Designing an antibody against an ArsR family regulator

The binder, an antibody Fv, covers a patch of helices, loops and strands on an ArsR family transcriptional regulator from Mycetocola. All structures and outcomes here come from computation, and no affinity has been measured.

Target: MLTIASRVDVMNRLGRAMADPTRSRILMMLLDAPSYPAVLSRELELTRSNVSNHLSCLRDCGIVVAEPEGRQTRYEIADPHLTAALNMLVEITLAVDENAACIDPACAVPGCCEPGADA

Starting binder: VH: QVQLQESGPGLVAPSQSLSITCTVSGFLLETADMNWVRQPPGKGLEWLGMIYGSGDTSYNSALKSRLSISKDNSKSQVFLKMNSLHTDDTARYYCARLHQYAFNYWGQGTTLTVSS VL: DIVLTQSPASLSASVGETVTITCRASGNIDKKLAWYQQKQGKSPQLLVYYADILADGVPSRFSGSGSGTQYSLKINSLQPDDFGSYYCQHSDGYISTFGGGTKLEIK

Folding the sequences together gives this model.
């Protein structure tokens, strides 16, 4: 049964989806058009199983929908508002230190990745 | 840069067949939902049909018996064929790309006149 | 098949006025409705899609709204460049249809 996710849950699901470089590349492909596992595999130089696993993750997060189309499965972003938002996000410029970790599970910064750290 | 350009015969006699080509660039035709829309002089827009990225088609039910849409991904071309032309088929014919339930890109259109 | 009834068929308004064009669907279309502007001799241009999302480059004085079977396009502070014809359109991703159009004329 499908329900409407809370706004915080939407933000968290999107964060988890985009935290993987391969899923981000797949989402970028879907911004301009729906796509198919065979096309994504070819264009992104990924295996069919890798693409299918990531599409399943995106579908389970509610980010993409899948629909049969002939012998293929068509995937597209579930909500046009999400497509609009992602198109704005890709215009963002970040100044980054390539040597600094960004919210890394093995983060060395004291208190950074642990809730309730002592003062 | 997304571009769509229609080309066709311009003038055709009644009972003959129409063939119009839409040449596209700036996107992967293999994933695009390409549509044909026509507009008779001084009248509104009429959707004719669509070819999905996969190659499946859907058509306006009133015209389905006379229409065929196909494509060649390697040439970046979409084709509209219409049989048994009438003078009522006189119109400007557009190709357009459907995305998120709307036609976000349109060609300039090509005019077909059906006359003796 | 969904039928779109667009009203009014023609409309006259002055520069600076606010106008509203409506589109009624014969059944629930779940916000899958778009609005186009067509100037004389030109191709249609997308203004609004999914009922209320403004297309890239469209001025914010255009807005769309609606749900279910009732949809509207609103143009605030009408400019001389806004006259022309307006069409609503529905697609379910399989079949598409257009409203009959509204001709907007400047007084």
């Amino acid at each position: 049964m499908l329900t409407i996710a809370s706004r915080v849950d939407v933000m968290n699901r999107l964060g988890r989806a985009m935290a993987d470089p391969t899923r981000s590349r797949i989402l970028m492909m879907l911004l301009d058009a729906p796509s198919y596992p065979a096309v994504l595999s070819r264009e992104l130089e990924l295996t069919r199983s890798n693409v299918s696993n990531h599409l399943s993750c995106l579908r389970d997060c509610g980010i993409v929908v899948a629909e049969p189309e002939g012998r293929q499965t068509r995937y597209e972003i579930a909500d046009p508002h999400l497509t609009a938002a992602l198109n704005m996000l890709v215009e963002i410029t970040l100044a980054v230190d390539e040597n600094a970790a960004c919210i890394d599970p093995a983060c060395a910064v004291p208190g950074c990745c642990e809730p309730g750290a002592d003062a | 840069q997304v571009q769509l350009q229609e080309s066709g015969p311009g003038l055709v006699a009644p009972s003959q067949s129409l063939s119009i080509t839409c040449t596209v660039s700036g996107f992967l035709l293999e994933t695009a939902d390409m549509n044909w829309v026509r507009q008779p002089p001084g009248k509104g827009l009429e959707w004719l049909g669509m070819i999905y990225g996969s190659g499946d088609t859907s058509y306006n039910s009133a015209l389905k018996s006379r229409l065929s849409i196909s494509k060649d991904n390697s040439k970046s071309q979409v084709f509209l064929k219409m049989n048994s032309l009438h003078t009522d088929d006189t119109a400007r014919y557009y190709c357009a790309r459907l995305h998120q339930y709307a036609f976000n890109y349109w060609g300039q259109g090509t005019t077909l006149t059906v006359s003796s | 098949d969904i039928v779109l009834t667009q009203s009014p068929a023609s409309l006259s308004a002055s520069v600076g006025e606010t106008v509203t064009i409506t589109c009624r669907a014969s059944g629930n279309i779940d916000k899958k409705l778009a609005w186009y502007q067509q100037k004389q001799g030109k191709s249609p241009q997308l203004l609004v899609y999914y009922a209320d999302i403004l297309a890239d480059g469209v001025p914010s004085r255009f807005s769309g709204s609606g749900s279910g079977t009732q949809y509207s396009l609103k143009i605030n502070s009408l400019q001389p460049d806004d006259f022309g014809s307006y069409y609503c359109q529905h697609s379910d991703g399989y079949i598409s249809t257009f409203g009959g159009g509204t001709k907007l004329e400047i007084k």

Numbering is sequential along each chain, and binder residues are marked VH or VL. Each variant is built on and compared with the template, the best design so far.

Problem: In CDR-L2, VL Y50 rests against target P80 and H81. Would Y to T at position 50 hurt the binder's grip?

Solution: Yes, predicted binding weakens greatly, and no reliable pose emerges. Threonine is probably too small to replace the ring's broad contact with proline and histidine.

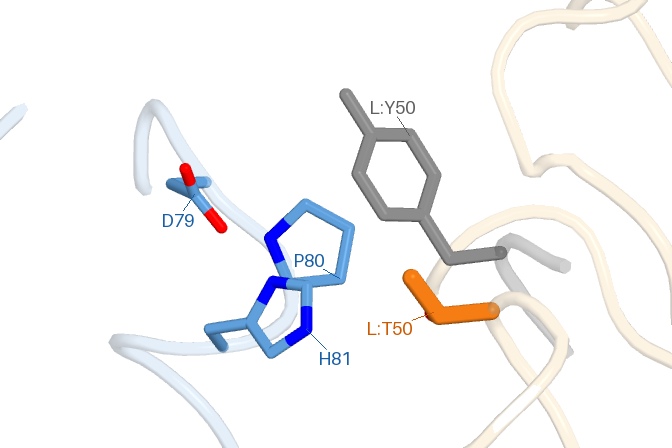
VL Y to T at position 50, with the old side chain gray, the new one orange, and target D79, P80 and H81 blue. Dashes in these pictures mark polar contacts in a single prediction; the text follows the consensus of the predictions, so the two can differ.

Problem: In CDR-H1, VH E30 touches target V39 and forms a salt bridge with R42, while VL Y50 lies on target P80 and H81. Does combining VH E to L at position 30 with VL Y to R at position 50 improve or worsen binding?

Solution: It sharply worsens predicted binding, leaving the pose uncertain. A charge pair and an aromatic contact disappear together, so this variant cannot apportion the blame.

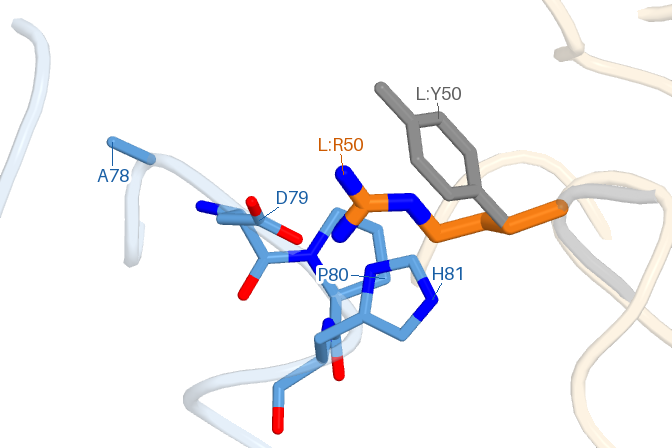
VL Y to R at position 50, overlaid on the template's pose beside target A78, D79, P80 and H81.

Problem: Does VH E to M at position 30, replacing the glutamate that meets target V39 and R42, help or harm?

Solution: It harms predicted binding. Methionine only grazes target Y36, V39 and R42. It is long and flexible but uncharged, so the lost salt bridge is the likely cost.

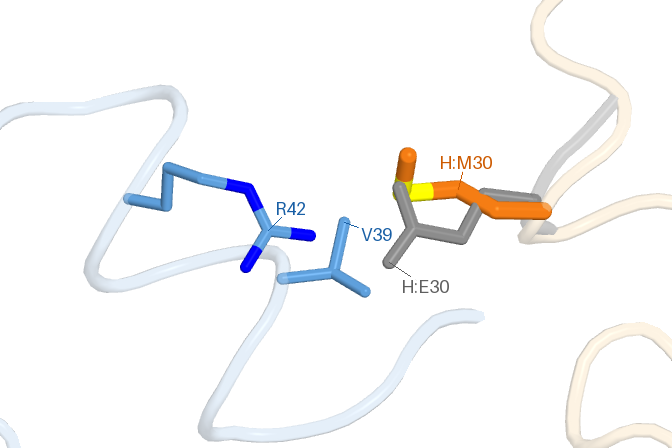
VH E to M at position 30, near target V39 and R42.

Problem: VL D52, in CDR-L2, hydrogen bonds to target H81. Would D to F at position 52 loosen the binder's hold?

Solution: Yes, binding is expected to weaken. Phenylalanine finds no lasting contact with the target. Its ring cannot replace aspartate as a hydrogen bond acceptor, which probably explains the decline.

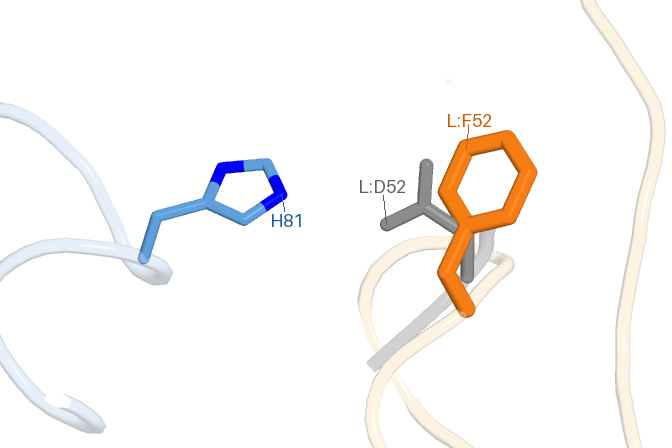
VL D to F at position 52, near target H81.

Problem: VH T31 nestles against target S35, Y36 and V39, and VL I53 against target P80 and H81. Does VH T to V at position 31 plus VL I to T at position 53 strengthen or weaken binding?

Solution: Binding is predicted to be much weaker, with no dependable pose. One mutation removes a hydroxyl, and the other makes a hydrophobic contact smaller and more polar. Either or both could be responsible.

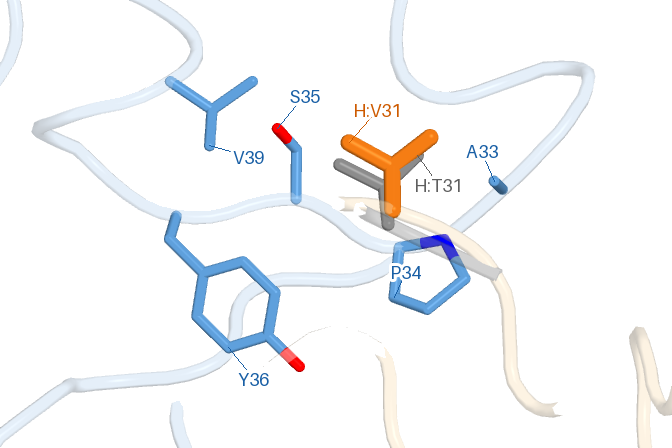
VH T to V at position 31, overlaid on the template's pose beside target A33, P34, S35, Y36 and V39.

Problem: VH E30 contacts target V39 and pairs with R42. Does E to I at position 30 help or harm?

Solution: It harms computed binding. Isoleucine merely brushes target Y36 and R42. A branched hydrocarbon seems a poor substitute for an acid facing arginine.

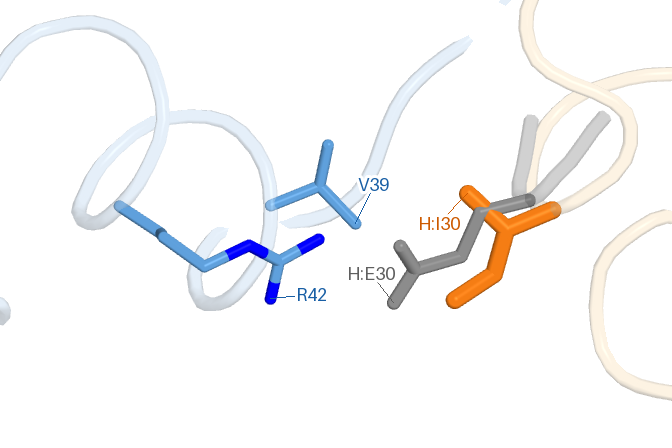
VH E to I at position 30, near target V39 and R42.

Problem: Would VH E to L at position 30 alone, in place of the glutamate touching target V39 and R42, hurt the grip?

Solution: Yes, predicted binding weakens. Leucine keeps the contact with target V39 but loses the salt bridge, suggesting that charge matters more than packing here. The drop is smaller than when VL R50 accompanied it, so that arginine probably added its own damage.

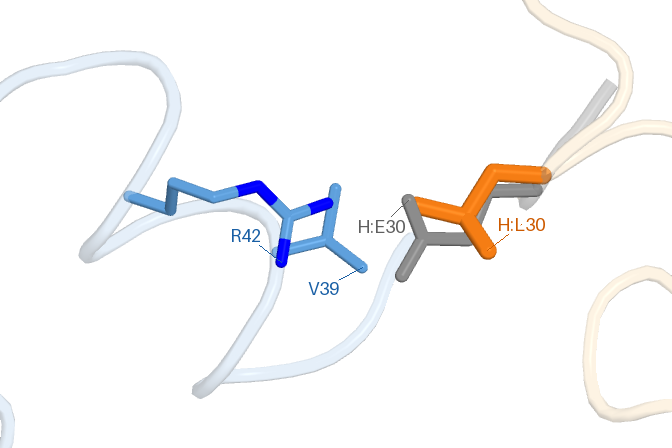
VH E to L at position 30, near target V39 and R42.

Problem: In CDR-H2, VH D56 hydrogen bonds to the backbone of target G70. Does D to E at position 56 improve or worsen binding?

Solution: It improves predicted binding, and this variant becomes the template. Glutamate gives up the hydrogen bond but lies against target E69 and G70. Its extra methylene may let it fit this surface better, despite the neighbouring acid.

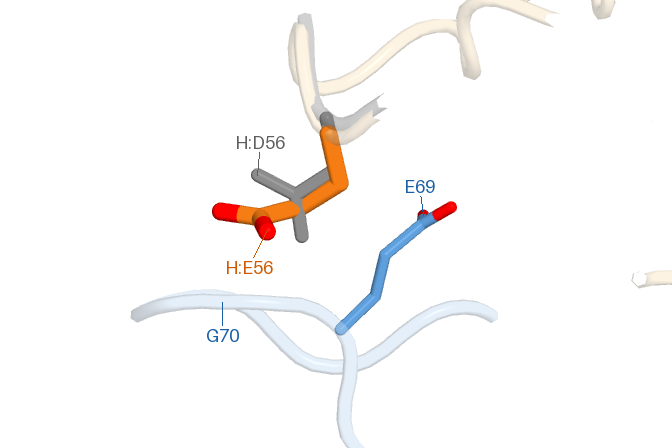
VH D to E at position 56, near target E69 and G70.

Problem: In CDR-H3 of the template, VH R97 forms a salt bridge with target D32. Does R to S at position 97 help or harm?

Solution: It harms predicted binding severely, and the pose can no longer be trusted. Serine lacks the reach and charge to engage the aspartate, and the loop may also lose internal support.

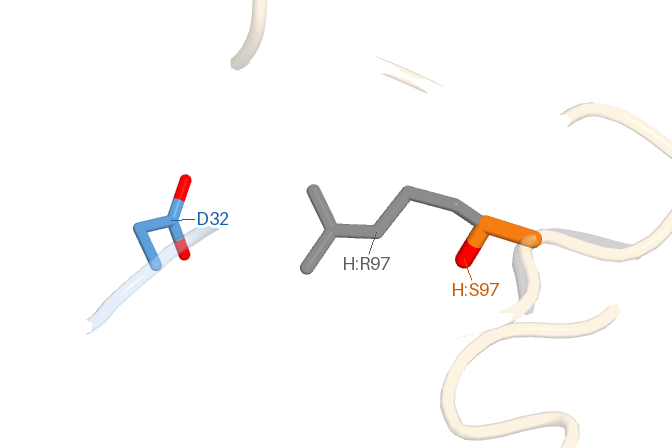
VH R to S at position 97, overlaid on the template's pose beside target D32.

Problem: VL Y94, in CDR-L3, makes no consistent contact with the target. Would Y to K at position 94 weaken the binder's hold?

Solution: No, it is predicted to strengthen it, and the mutation joins VH E56 in the template. Lysine makes no consistent contact either, so contacts do not explain the gain.

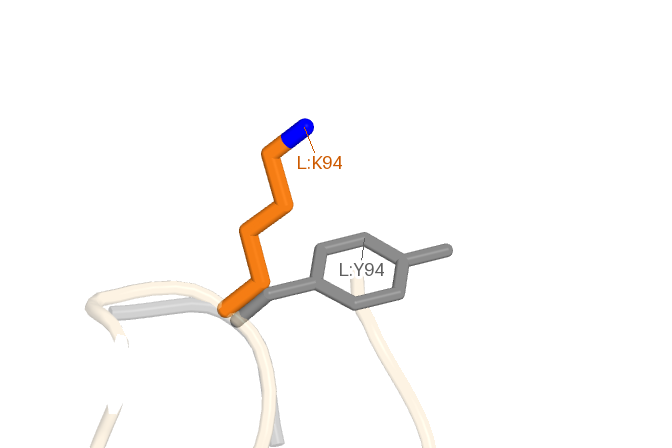
VL Y to K at position 94, with no target residue close enough to be drawn.

Problem: VL Y50 sits against target P80 and H81. Does Y to V at position 50 improve or worsen binding?

Solution: It worsens predicted binding. Valine touches target P80 but no longer H81. VH Q100 and Y101 also lose contact with target P80, and VH Q100 loses its hydrogen bond to target T83. With the threonine result, this suggests that the large ring both covers this helix and helps seat CDR-H3.

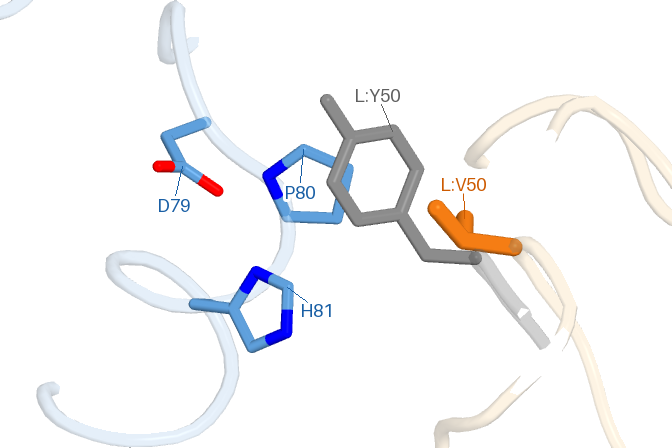
VL Y to V at position 50, near target D79, P80 and H81.

Problem: In the template carrying VH E56 and VL K94, VH E30 pairs with target R42. Does E to L at position 30 help or harm here?

Solution: It harms modelled binding. Leucine only skims target Y36 and R42, and VH H99 loses contact with target A33. The earlier gains apparently do not make the salt bridge dispensable.

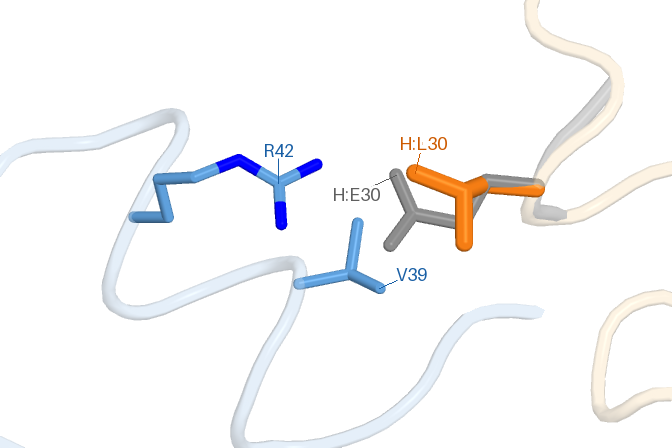
VH E to L at position 30 in the updated template, near target V39 and R42.

Problem: VH Y52 lies against target E69 and R74, and VH H99 against target D32 and A33. Would Y to H at position 52 together with H to Y at position 99 hurt the grip?

Solution: No, predicted binding improves, and both mutations enter the template. VH H52 touches and hydrogen bonds to target E69. VH Y99 spreads across target D32, A33, P34 and E76 and hydrogen bonds to the backbone of target L30. These gains plausibly outweigh the contacts lost between VH position 52 and target R74 and between VH Y101 and target P80, though neither mutation can be credited alone.

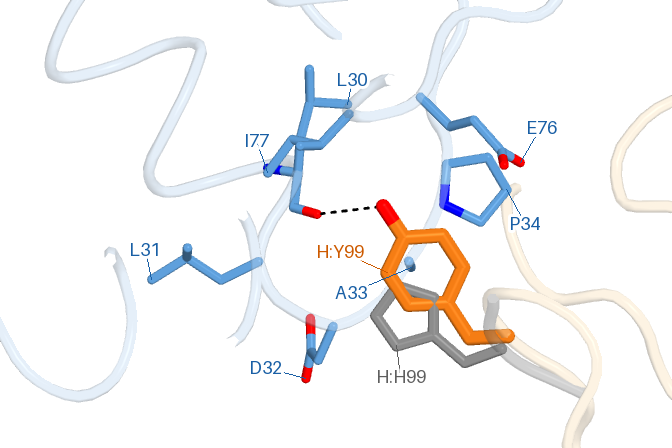
VH H to Y at position 99, among target L30, L31, D32, A33, P34, E76 and I77.

Problem: VH Y99 now covers target D32, A33, P34 and E76 and bonds to the L30 backbone. Does Y to R at position 99 improve or worsen binding?

Solution: It worsens predicted binding. Arginine hydrogen bonds to the backbone of target L30, L31 and D32 and still touches D32 and A33, but misses P34 and E76. VH Q100 also loses its hydrogen bond to the backbone of target I77. The ring's broad fit appears to be worth more than arginine's additional bonds.

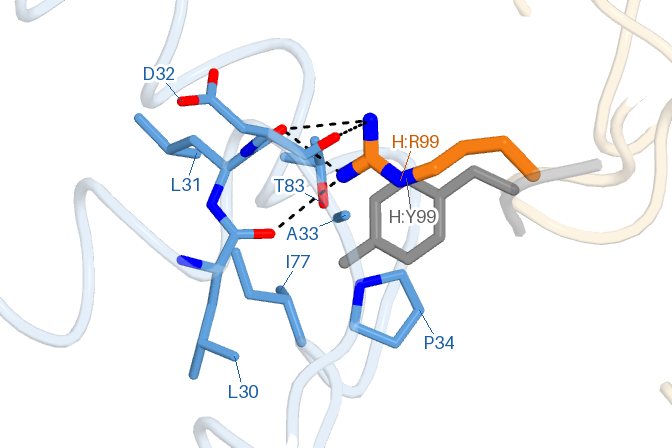
VH Y to R at position 99, among target L30, L31, D32, A33, P34, I77 and T83.

Problem: VH G53, in CDR-H2, lightly touches target Y36 and E69. Does G to L at position 53 help or harm?

Solution: It harms predicted binding greatly. Leucine reaches target P34 and Y36, but VH T31 and S54 lose their packing against target Y36, and the VH S54 backbone loses its hydrogen bond to target E69. The added bulk probably displaces these neighbours.

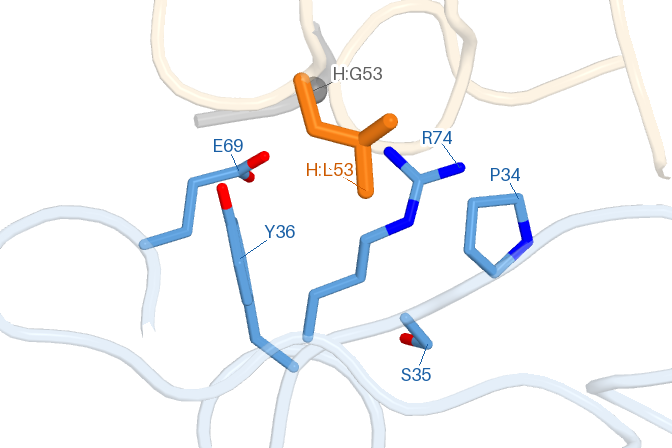
VH G to L at position 53, near target P34, S35, Y36, E69 and R74.

The best design carries VH Y to H at position 52, D to E at position 56 and H to Y at position 99, plus VL Y to K at position 94. Its interface is modelled with confidence, and its predicted binding is far better than the starting binder's.

Final binder: VH: QVQLQESGPGLVAPSQSLSITCTVSGFLLETADMNWVRQPPGKGLEWLGMIHGSGETSYNSALKSRLSISKDNSKSQVFLKMNSLHTDDTARYYCARLYQYAFNYWGQGTTLTVSS VL: DIVLTQSPASLSASVGETVTITCRASGNIDKKLAWYQQKQGKSPQLLVYYADILADGVPSRFSGSGSGTQYSLKINSLQPDDFGSYYCQHSDGKISTFGGGTKLEIK

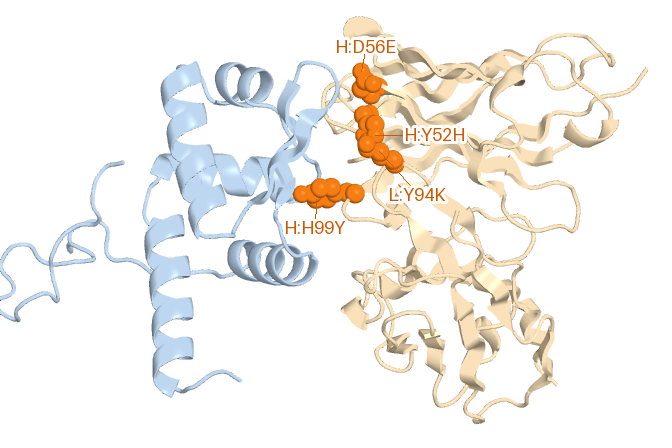
The whole final complex, with the target pale blue, the binder pale orange, and side chains that differ from the start as orange spheres.

For this target, the predictions favor an acid at VH 30 facing target R42, and arginine at VH 97 beside target D32, whose backbone it bonds to in the final model. They favor tyrosine at VH 99 over target D32 to P34, tyrosine at VL 50 against target P80 and H81, and a hydrogen bond acceptor at VL 52 facing target H81. Near target E69 and G70, they favor glycine at VH 53, glutamate at VH 56 and, in company with VH Y99, histidine at VH 52. Lysine at VL 94 is preferred for unclear reasons.

VH L28, D33, S54 and Q100 also carry the modelled interface, meeting target E43, R74, Y36 and T83 respectively, but are untested. VH T31 and VL I53, changed only together, are safest kept. The predictions argue against hydrophobic replacements for the acids at VH 30 and VL 52, small side chains at VL 50 or VH 97, arginine at VH 99, and bulk at VH 53.